The target is the head-tail adaptor protein from Hyphomicrobiales.

Target sequence: MIARLDASLARRGENCILRRKEGSPLADKDVTVRASVRGLRAAEIVGTATQAYSRAVISMTQILADGWPAGHTVTPGAVDPRIPRENDSLVVKGKVRQIKFADPIAVDGVVVRVNLTVAG

Starting minibinder sequence: SVERVLYELYKENGKPRISVKKIVEYGKKHGMSDDEIQDVFDEALLDYNSIYIPDDDLIIPRKSDLEYIKNYVENQ

The predicted pose of the binder on its target:
Amino acid sequence: MIARLDASLARRGENCILRRKEGSPLADKDVTVRASVRGLRAAEIVGTATQAYSRAVISMTQILADGWPAGHTVTPGAVDPRIPRENDSLVVKGKVRQIKFADPIAVDGVVVRVNLTVAG
Amino acid sequence: SVERVLYELYKENGKPRISVKKIVEYGKKHGMSDDEIQDVFDEALLDYNSIYIPDDDLIIPRKSDLEYIKNYVENQ
């Protein structure tokens, strides 16, 4: 289901770090993900013209292979911690960018890709 | 152009279900290299948010991206 997406990400994407801060004290939970990052098209721009947002596409493959964000049994019916969400971060070319919007895309009830809007 | 390929095949099919086989056939018919045909797949998946369905070997673009592509192609 995601093999063509992973191939396109390998061909066209770049290595980024998906980061979540959690715990007491807060600590970074990081996973390397292959991401395709581009600027927004004019039709995609929402909000002020002075704020630069980017669009990123990742698959779930590297998240699942790593076990990110670590350690807990996924409970059916509960929020899945493995899905990137608003206020997670994506490190792109060494710059930390806040995820402003995450759009997980499911096929047959399984999330296969996540479309991200990141501030930067 | 990737937009032309996706638009013409969408128009032929009448639905947002584009066969991988037909993308390759269209590309070869119009003199596209293997790399250029691969660019169509990469851009459909990455730039136009298309989903790949392995069982039917289909690429399914998002409706809003097809509307963008239609307007782009028709305003050339």
């Amino acid at each position: 289901m995601i093999a063509r997406l992973d191939a396109s990400l390998a061909r066209r994407g770049e290595n980024c770090i998906l980061r979540r801060k959690e715990g007491s004290p807060l600590a970074d939970k990081d996973v390397t993900v292959r991401a395709s990052v581009r600027g927004l098209r004019a039709a995609e721009i929402v909000g002020t013209a002075t704020q630069a947002y980017s669009r990123a596409v990742i698959s779930m493959t590297q998240i699942l292979a790593d076990g990110w964000p670590a350690g807990h049994t996924v409970t059916p019916g509960a929020v899945d911690p493995r899905i990137p969400r608003e206020n997670d971060s994506l490190v792109v070319k060494g710059k930390v960018r806040q995820i402003k919007f995450a759009d997980p895309i499911a096929v047959d009830g399984v999330v296969v890709r996540v479309n991200l809007t990141v501030a930067g | 152009s990737v937009e032309r390929v996706l638009y013409e095949l969408y128009k032929e099919n009448g639905k947002p279900r584009i066969s991988v086989k037909k993308i390759v056939e269209y590309g070869k018919k119009h003199g596209m290299s293997d790399d250029e045909i691969q660019d169509v797949f990469d851009e459909a998946l990455l730039d136009y948010n298309s989903i790949y369905i392995p069982d039917d070997d289909l690429i399914i673009p998002r409706k809003s991206d097809l509307e963008y592509i239609k307007n782009y192609v028709e305003n050339q």

All structures and binding effects described here are computed, not measured.

## Trial 1

Q: Binder L46, in helix 3, rests against target S8, L9, R12 and S36. Binder I51 touches target I105, and binder D65 pairs with target R41. What does L46F+I51R+D65E do to the starting design?

A: Predicted binding is much weaker, with no reliable bound arrangement. Phenylalanine may crowd its site, or arginine may suit the hydrophobic I105 poorly. The starting design remains the current lead.

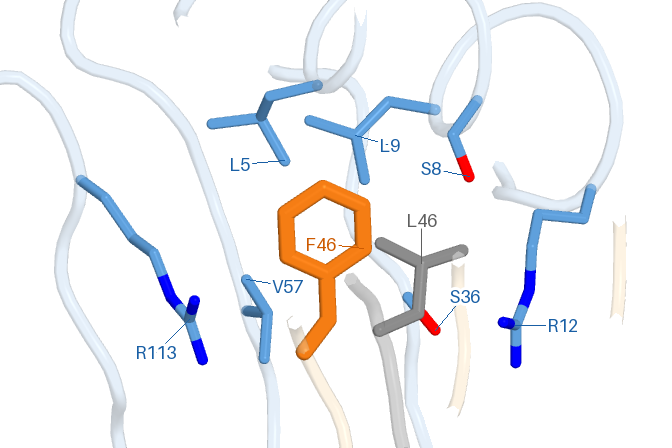
L46F near target S8, L9, R12 and S36, with the old side chain gray, the new one orange and target residues blue. Only one of the repeated predictions is pictured each time, with dashes for its possible hydrogen bonds; the description keeps to bonds found in a majority of the models.

## Trial 2

Q: Binder V20 touches target R4, binder P54 meets target M1, and binder R62 grazes target D103 and N115. How does V20I+P54A+R62K fare?

A: Predicted binding is about unchanged, and the current lead stays. I20 still touches R4, while A54 and K62 make little contact. New hydrogen bonds from binder N49 may offset contacts lost at binder positions 50 to 52.

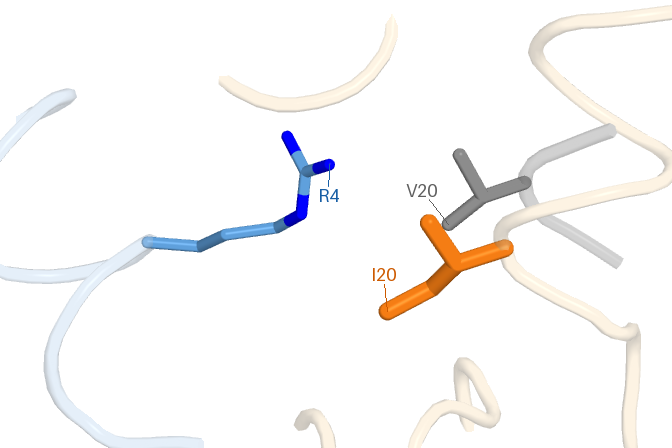
V20I beside target R4.

## Trial 3

Q: Binder loop residue N49 hydrogen-bonds to target R55. In binder strand 2, I53 grazes target V107 and P54 touches target M1. What follows from N49P+I53V+P54I?

A: The variant is predicted to bind more tightly and becomes the current lead. P49 lies against R55 and makes backbone hydrogen bonds with target R113 and N115. V53 reaches target R4, and I54 covers M1 and V107. Proline may hold the loop in a useful shape while the strand improves its nonpolar fit.

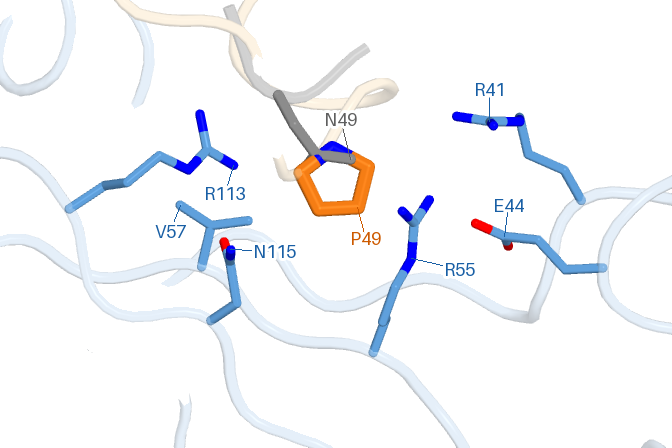
N49P near target R55, R113 and N115.

## Trial 4

Q: Binder Q38 leans on target R11, binder V53 on target R4, and binder I54 on target M1 and V107. What is the effect of Q38E+V53I+I54S?

A: The predicted effect is negative. E38 and I53 keep their predecessors' contacts, but S54 has no lasting partner. Trading a hydrophobic side chain for small, polar serine is a plausible cost.

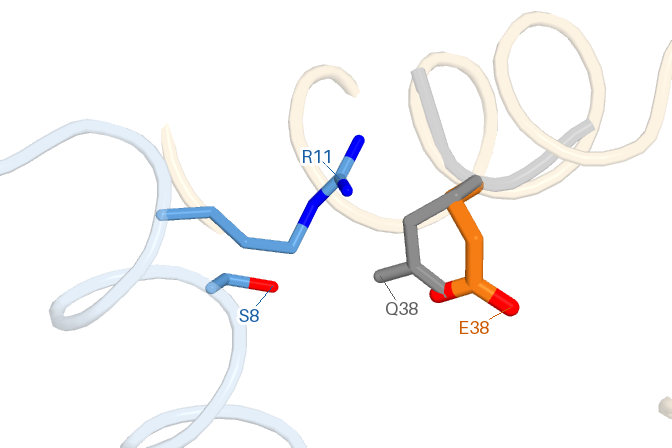
Q38E beside target S8 and R11.

## Trial 5

Q: Binder V20 touches target R4, while binder E8 and P61 have no consistent target contact. How does E8D+V20T+P61K compare?

A: Predicted binding is stronger, making this the current lead. K61 hydrogen-bonds to the backbone of target A106, neighbouring binder R62 forms a salt bridge with target D103, and binder Y48 gains a backbone hydrogen bond with target R113. D8 and T20 make little or no contact, so replacing proline may help by letting the loop settle against the target.

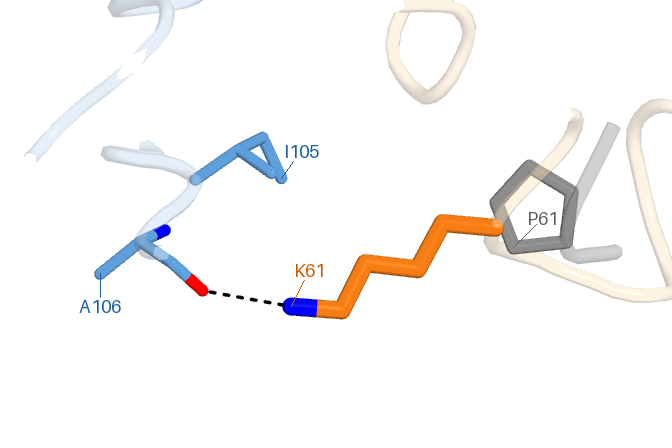
P61K near target I105 and A106.

## Trial 6

Q: Binder T20 skims target R4, binder L45 sits against target R4 and L5, and binder L46 against target S8, L9, R12 and S36. What does T20W+L45D+L46Q do?

A: The variant is predicted to bind far more weakly and cannot be placed with confidence. Making both leucines polar probably removes important nonpolar packing, though the bulky tryptophan could also interfere.

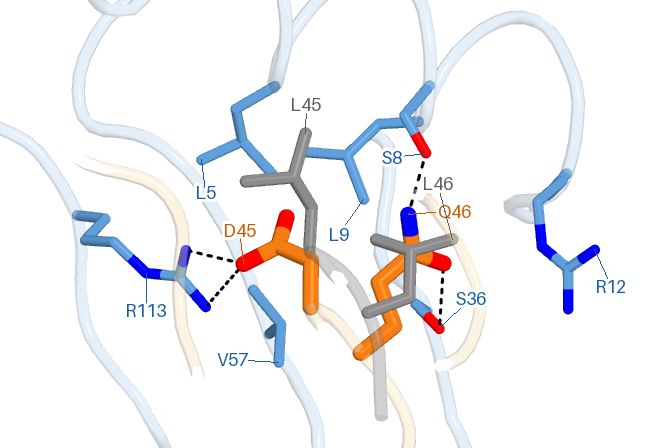
L45D and L46Q near target L5, S8, L9 and R12.

## Trial 7

Q: Binder E43 grazes target R12, and binder Y48 touches target R41 and R113. Binder L45 lies against target R4 and L5. What happens with E43L+L45D+Y48W?

A: The set is predicted to be very harmful, and no dependable complex emerges. L45D is shared with trial 6, suggesting that a charge beside the hydrophobic L5 is costly, although it is never tested alone.

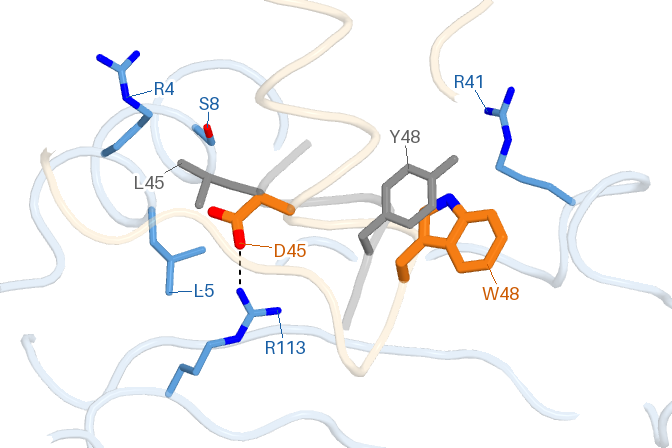
L45D and Y48W near target R4, L5, R41 and R113.

## Trial 8

Q: Binder D42, in helix 3, hydrogen-bonds to target S8 and forms salt bridges with target R11 and R12. Binder Y52 covers target V107 and V112, and binder Y68 meets target R41 and A43. How does D42P+Y52T+Y68N fare?

A: Predicted binding is much weaker, with the bound geometry uncertain. Proline removes the charge and may distort the helix, while the smaller replacements for tyrosine offer less packing surface.

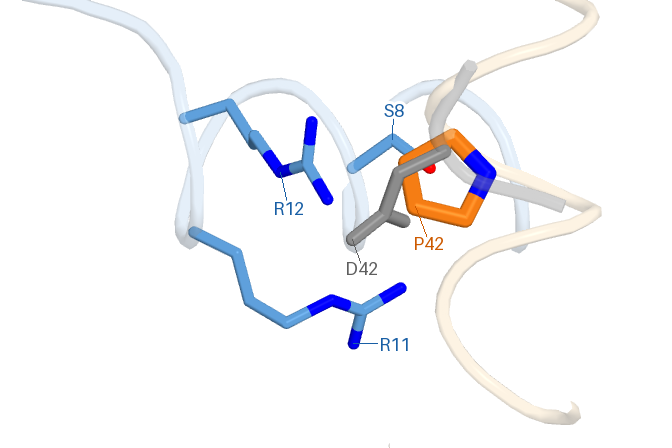
D42P, overlaid on the earlier design's pose, near target S8, R11 and R12.

## Trial 9

Q: Binder Q38 touches target R11, while D57 and I59, in binder strand 3, have no regular target partner. What follows from Q38E+D57V+I59T?

A: This variant is predicted to bind much more tightly and becomes the current lead. E38 adds a salt bridge to R11, and binder I54 regains a contact with target V107 lost in trial 5. Charge pairing plausibly helps, but Q38E forms no such bridge in trial 4. V57 and T59 stay off the interface and may contribute indirectly.

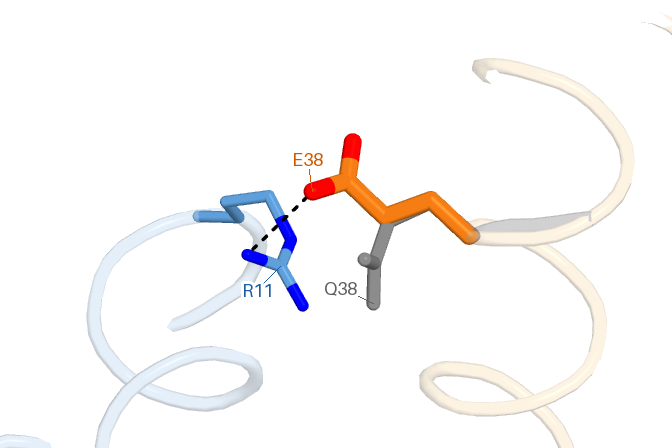
Q38E beside target R11.

## Trial 10

Q: Binder K61 hydrogen-bonds to the backbone of target A106, while binder N13 and K63 lack stable target contacts. What does N13E+K61A+K63Q do?

A: It is predicted to be harmless but no improvement, so the current lead stays. None of the new residues engages the target. The bond to A106 appears dispensable, suggesting that trial 5 does not depend on lysine itself.

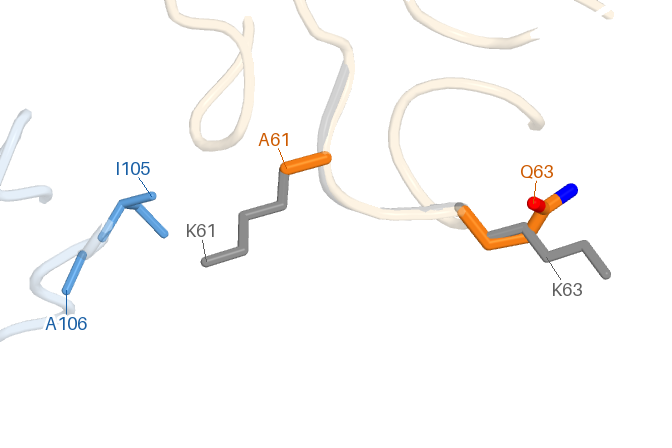
K61A and K63Q with target I105 and A106.

## Trial 11

Q: Binder E38 pairs with target R11, binder Y48 has a backbone hydrogen bond with target R113, and binder Y68 brushes target R41. How does E38W+Y48Q+Y68Q compare?

A: The predicted effect is strongly negative. Q48 keeps the backbone bond and Q68 grazes target A43. W38 touches R11 but cannot pair with its charge, a likely cost, and binder P49 loses its packing against target N115.

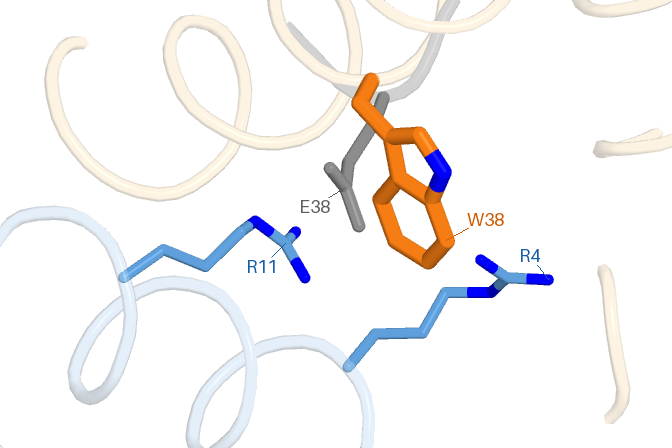
E38W near target R4 and R11.

## Trial 12

Q: Binder F41 rests on target R4, binder L45 on target R4 and L5, and binder R62 pairs with target D103. What happens with F41K+L45M+R62G?

A: Predicted binding is far weaker. M45 preserves leucine's contacts, but K41 puts a positive charge beside R4 and G62 gives up D103. Salt bridges from binder E38 to target R11 and binder D42 to target R12 also vanish, although D42 gains one with R4. Poorer charge matching is the likely explanation.

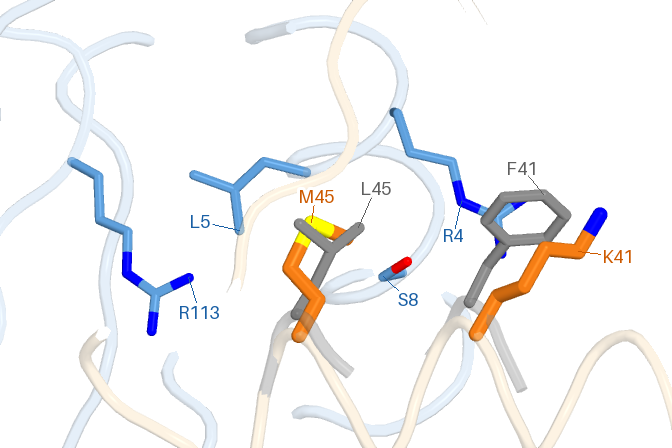
F41K and L45M near target R4, L5, S8 and R113.

## Trial 13

Q: Binder E38 pairs with target R11, binder D47 skims target R38, and binder I51 has a backbone hydrogen bond with target R113. What is the effect of E38Q+D47Q+I51W?

A: The combination is predicted to be very harmful. W51 keeps its backbone bond and Q47 gains others with target R38 and R41, but Q38 loses the salt bridge and binder Y48 its bond to R113. Removing acids probably suits this arginine-rich surface poorly.

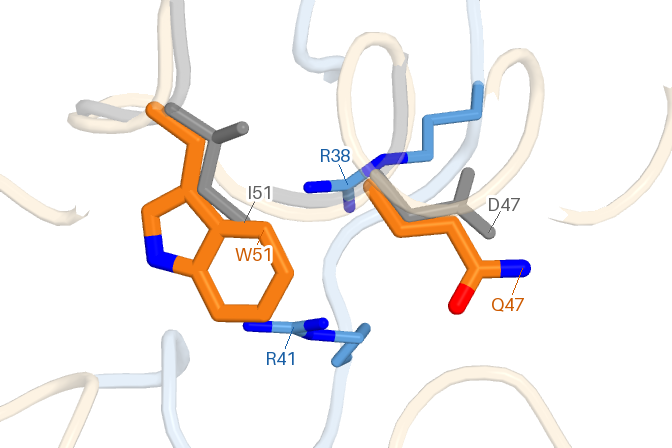
D47Q and I51W with target R38 and R41.

## Trial 14

Q: Binder V53 touches target R4, while binder N13 and T59 have no persistent target contact. How does N13Q+V53I+T59I fare?

A: The variant is predicted to bind much more weakly. I53 still meets R4 and the others remain off the interface, so the contacts do not explain the result.

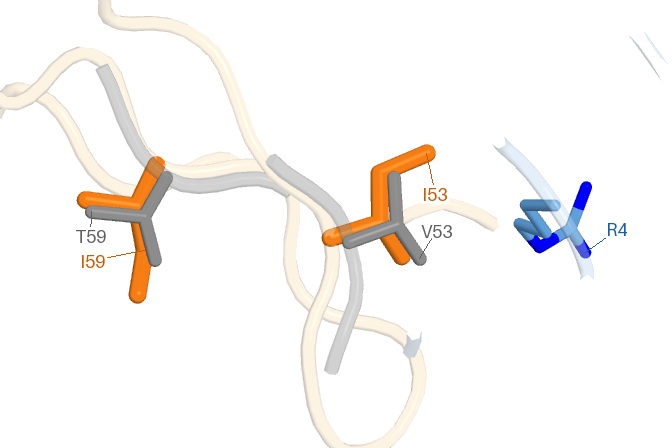
V53I and T59I with target R4.

## Trial 15

Q: Binder L45 and V53 both touch target R4, and binder P49 makes backbone hydrogen bonds with target R113 and N115. What does L45I+P49D+V53I do?

A: Predicted binding is weaker. Both isoleucines retain the earlier contacts. D49 gains a salt bridge with target R55, but loses the bond to R113 and sits near the negative target D103. Repulsion and a looser loop may outweigh the new pairing, and V53I may also contribute.

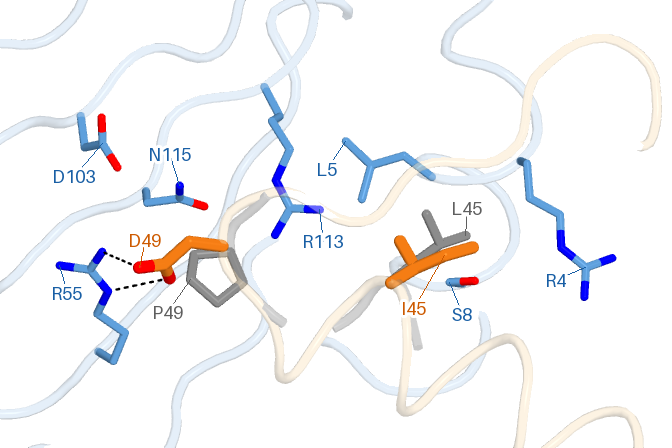
L45I and P49D near target R4, R55, D103 and N115.

## Trial 16

Q: Binder E38 pairs with target R11, binder L46 lies against target S8, L9, R12 and S36, and binder P49 against target N115. What follows from E38D+L46F+P49S?

A: The predicted effect is strongly negative. D38 keeps the salt bridge, F46 the same neighbours, and S49 the backbone bonds, though not the packing against N115. The contacts explain little, but lost loop rigidity or an awkward aromatic fit could matter.

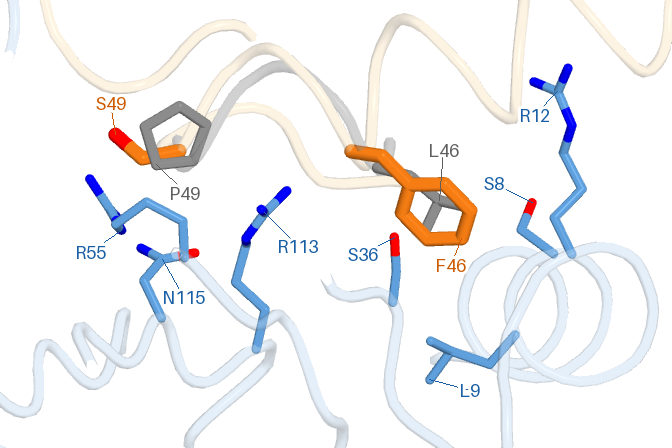
L46F and P49S near target L9, R12, R113 and N115.

## What the predictions favor

The best design comes from trial 9 and is predicted to bind much more tightly than the start. It carries N49P+I53V+P54I, E8D+V20T+P61K and Q38E+D57V+I59T.

Final sequence: SVERVLYDLYKENGKPRISTKKIVEYGKKHGMSDDEIEDVFDEALLDYPSIYVIDDVLTIKRKSDLEYIKNYVENQ

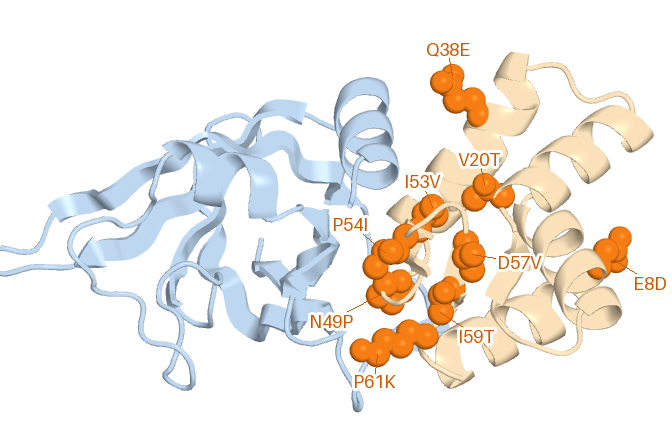
The final complex, with the target pale blue, the binder pale orange and side chains that differ from the start as orange spheres.

Because substitutions come in groups, individual preferences are inferences. On binder helix 3, the predictions favor acids at 38, 39 and 42 facing target R11 and R12. Alongside them, hydrophobic binder F41, L45 and L46 cover the target helix around R4, L5 and L9.

Further along the binder, they favor proline at 49, within a stretch whose backbone bonds to target R113 and N115. Binder Y52 and I54 supply nonpolar surface against target V107, binder V53 meets target R4, and positive binder R62 pairs with target D103. Binder V57 and T59 are worth keeping despite their unclear role, whereas K61 appears replaceable.

The predictions disfavor binder variants with polar residues at 45, 46 or 54, proline at 42, a positive charge at 41, or a neutral residue at 38. Phenylalanine at 46 and isoleucine at 53 also accompany weaker predicted binding whenever they are introduced, even where the contacts look intact.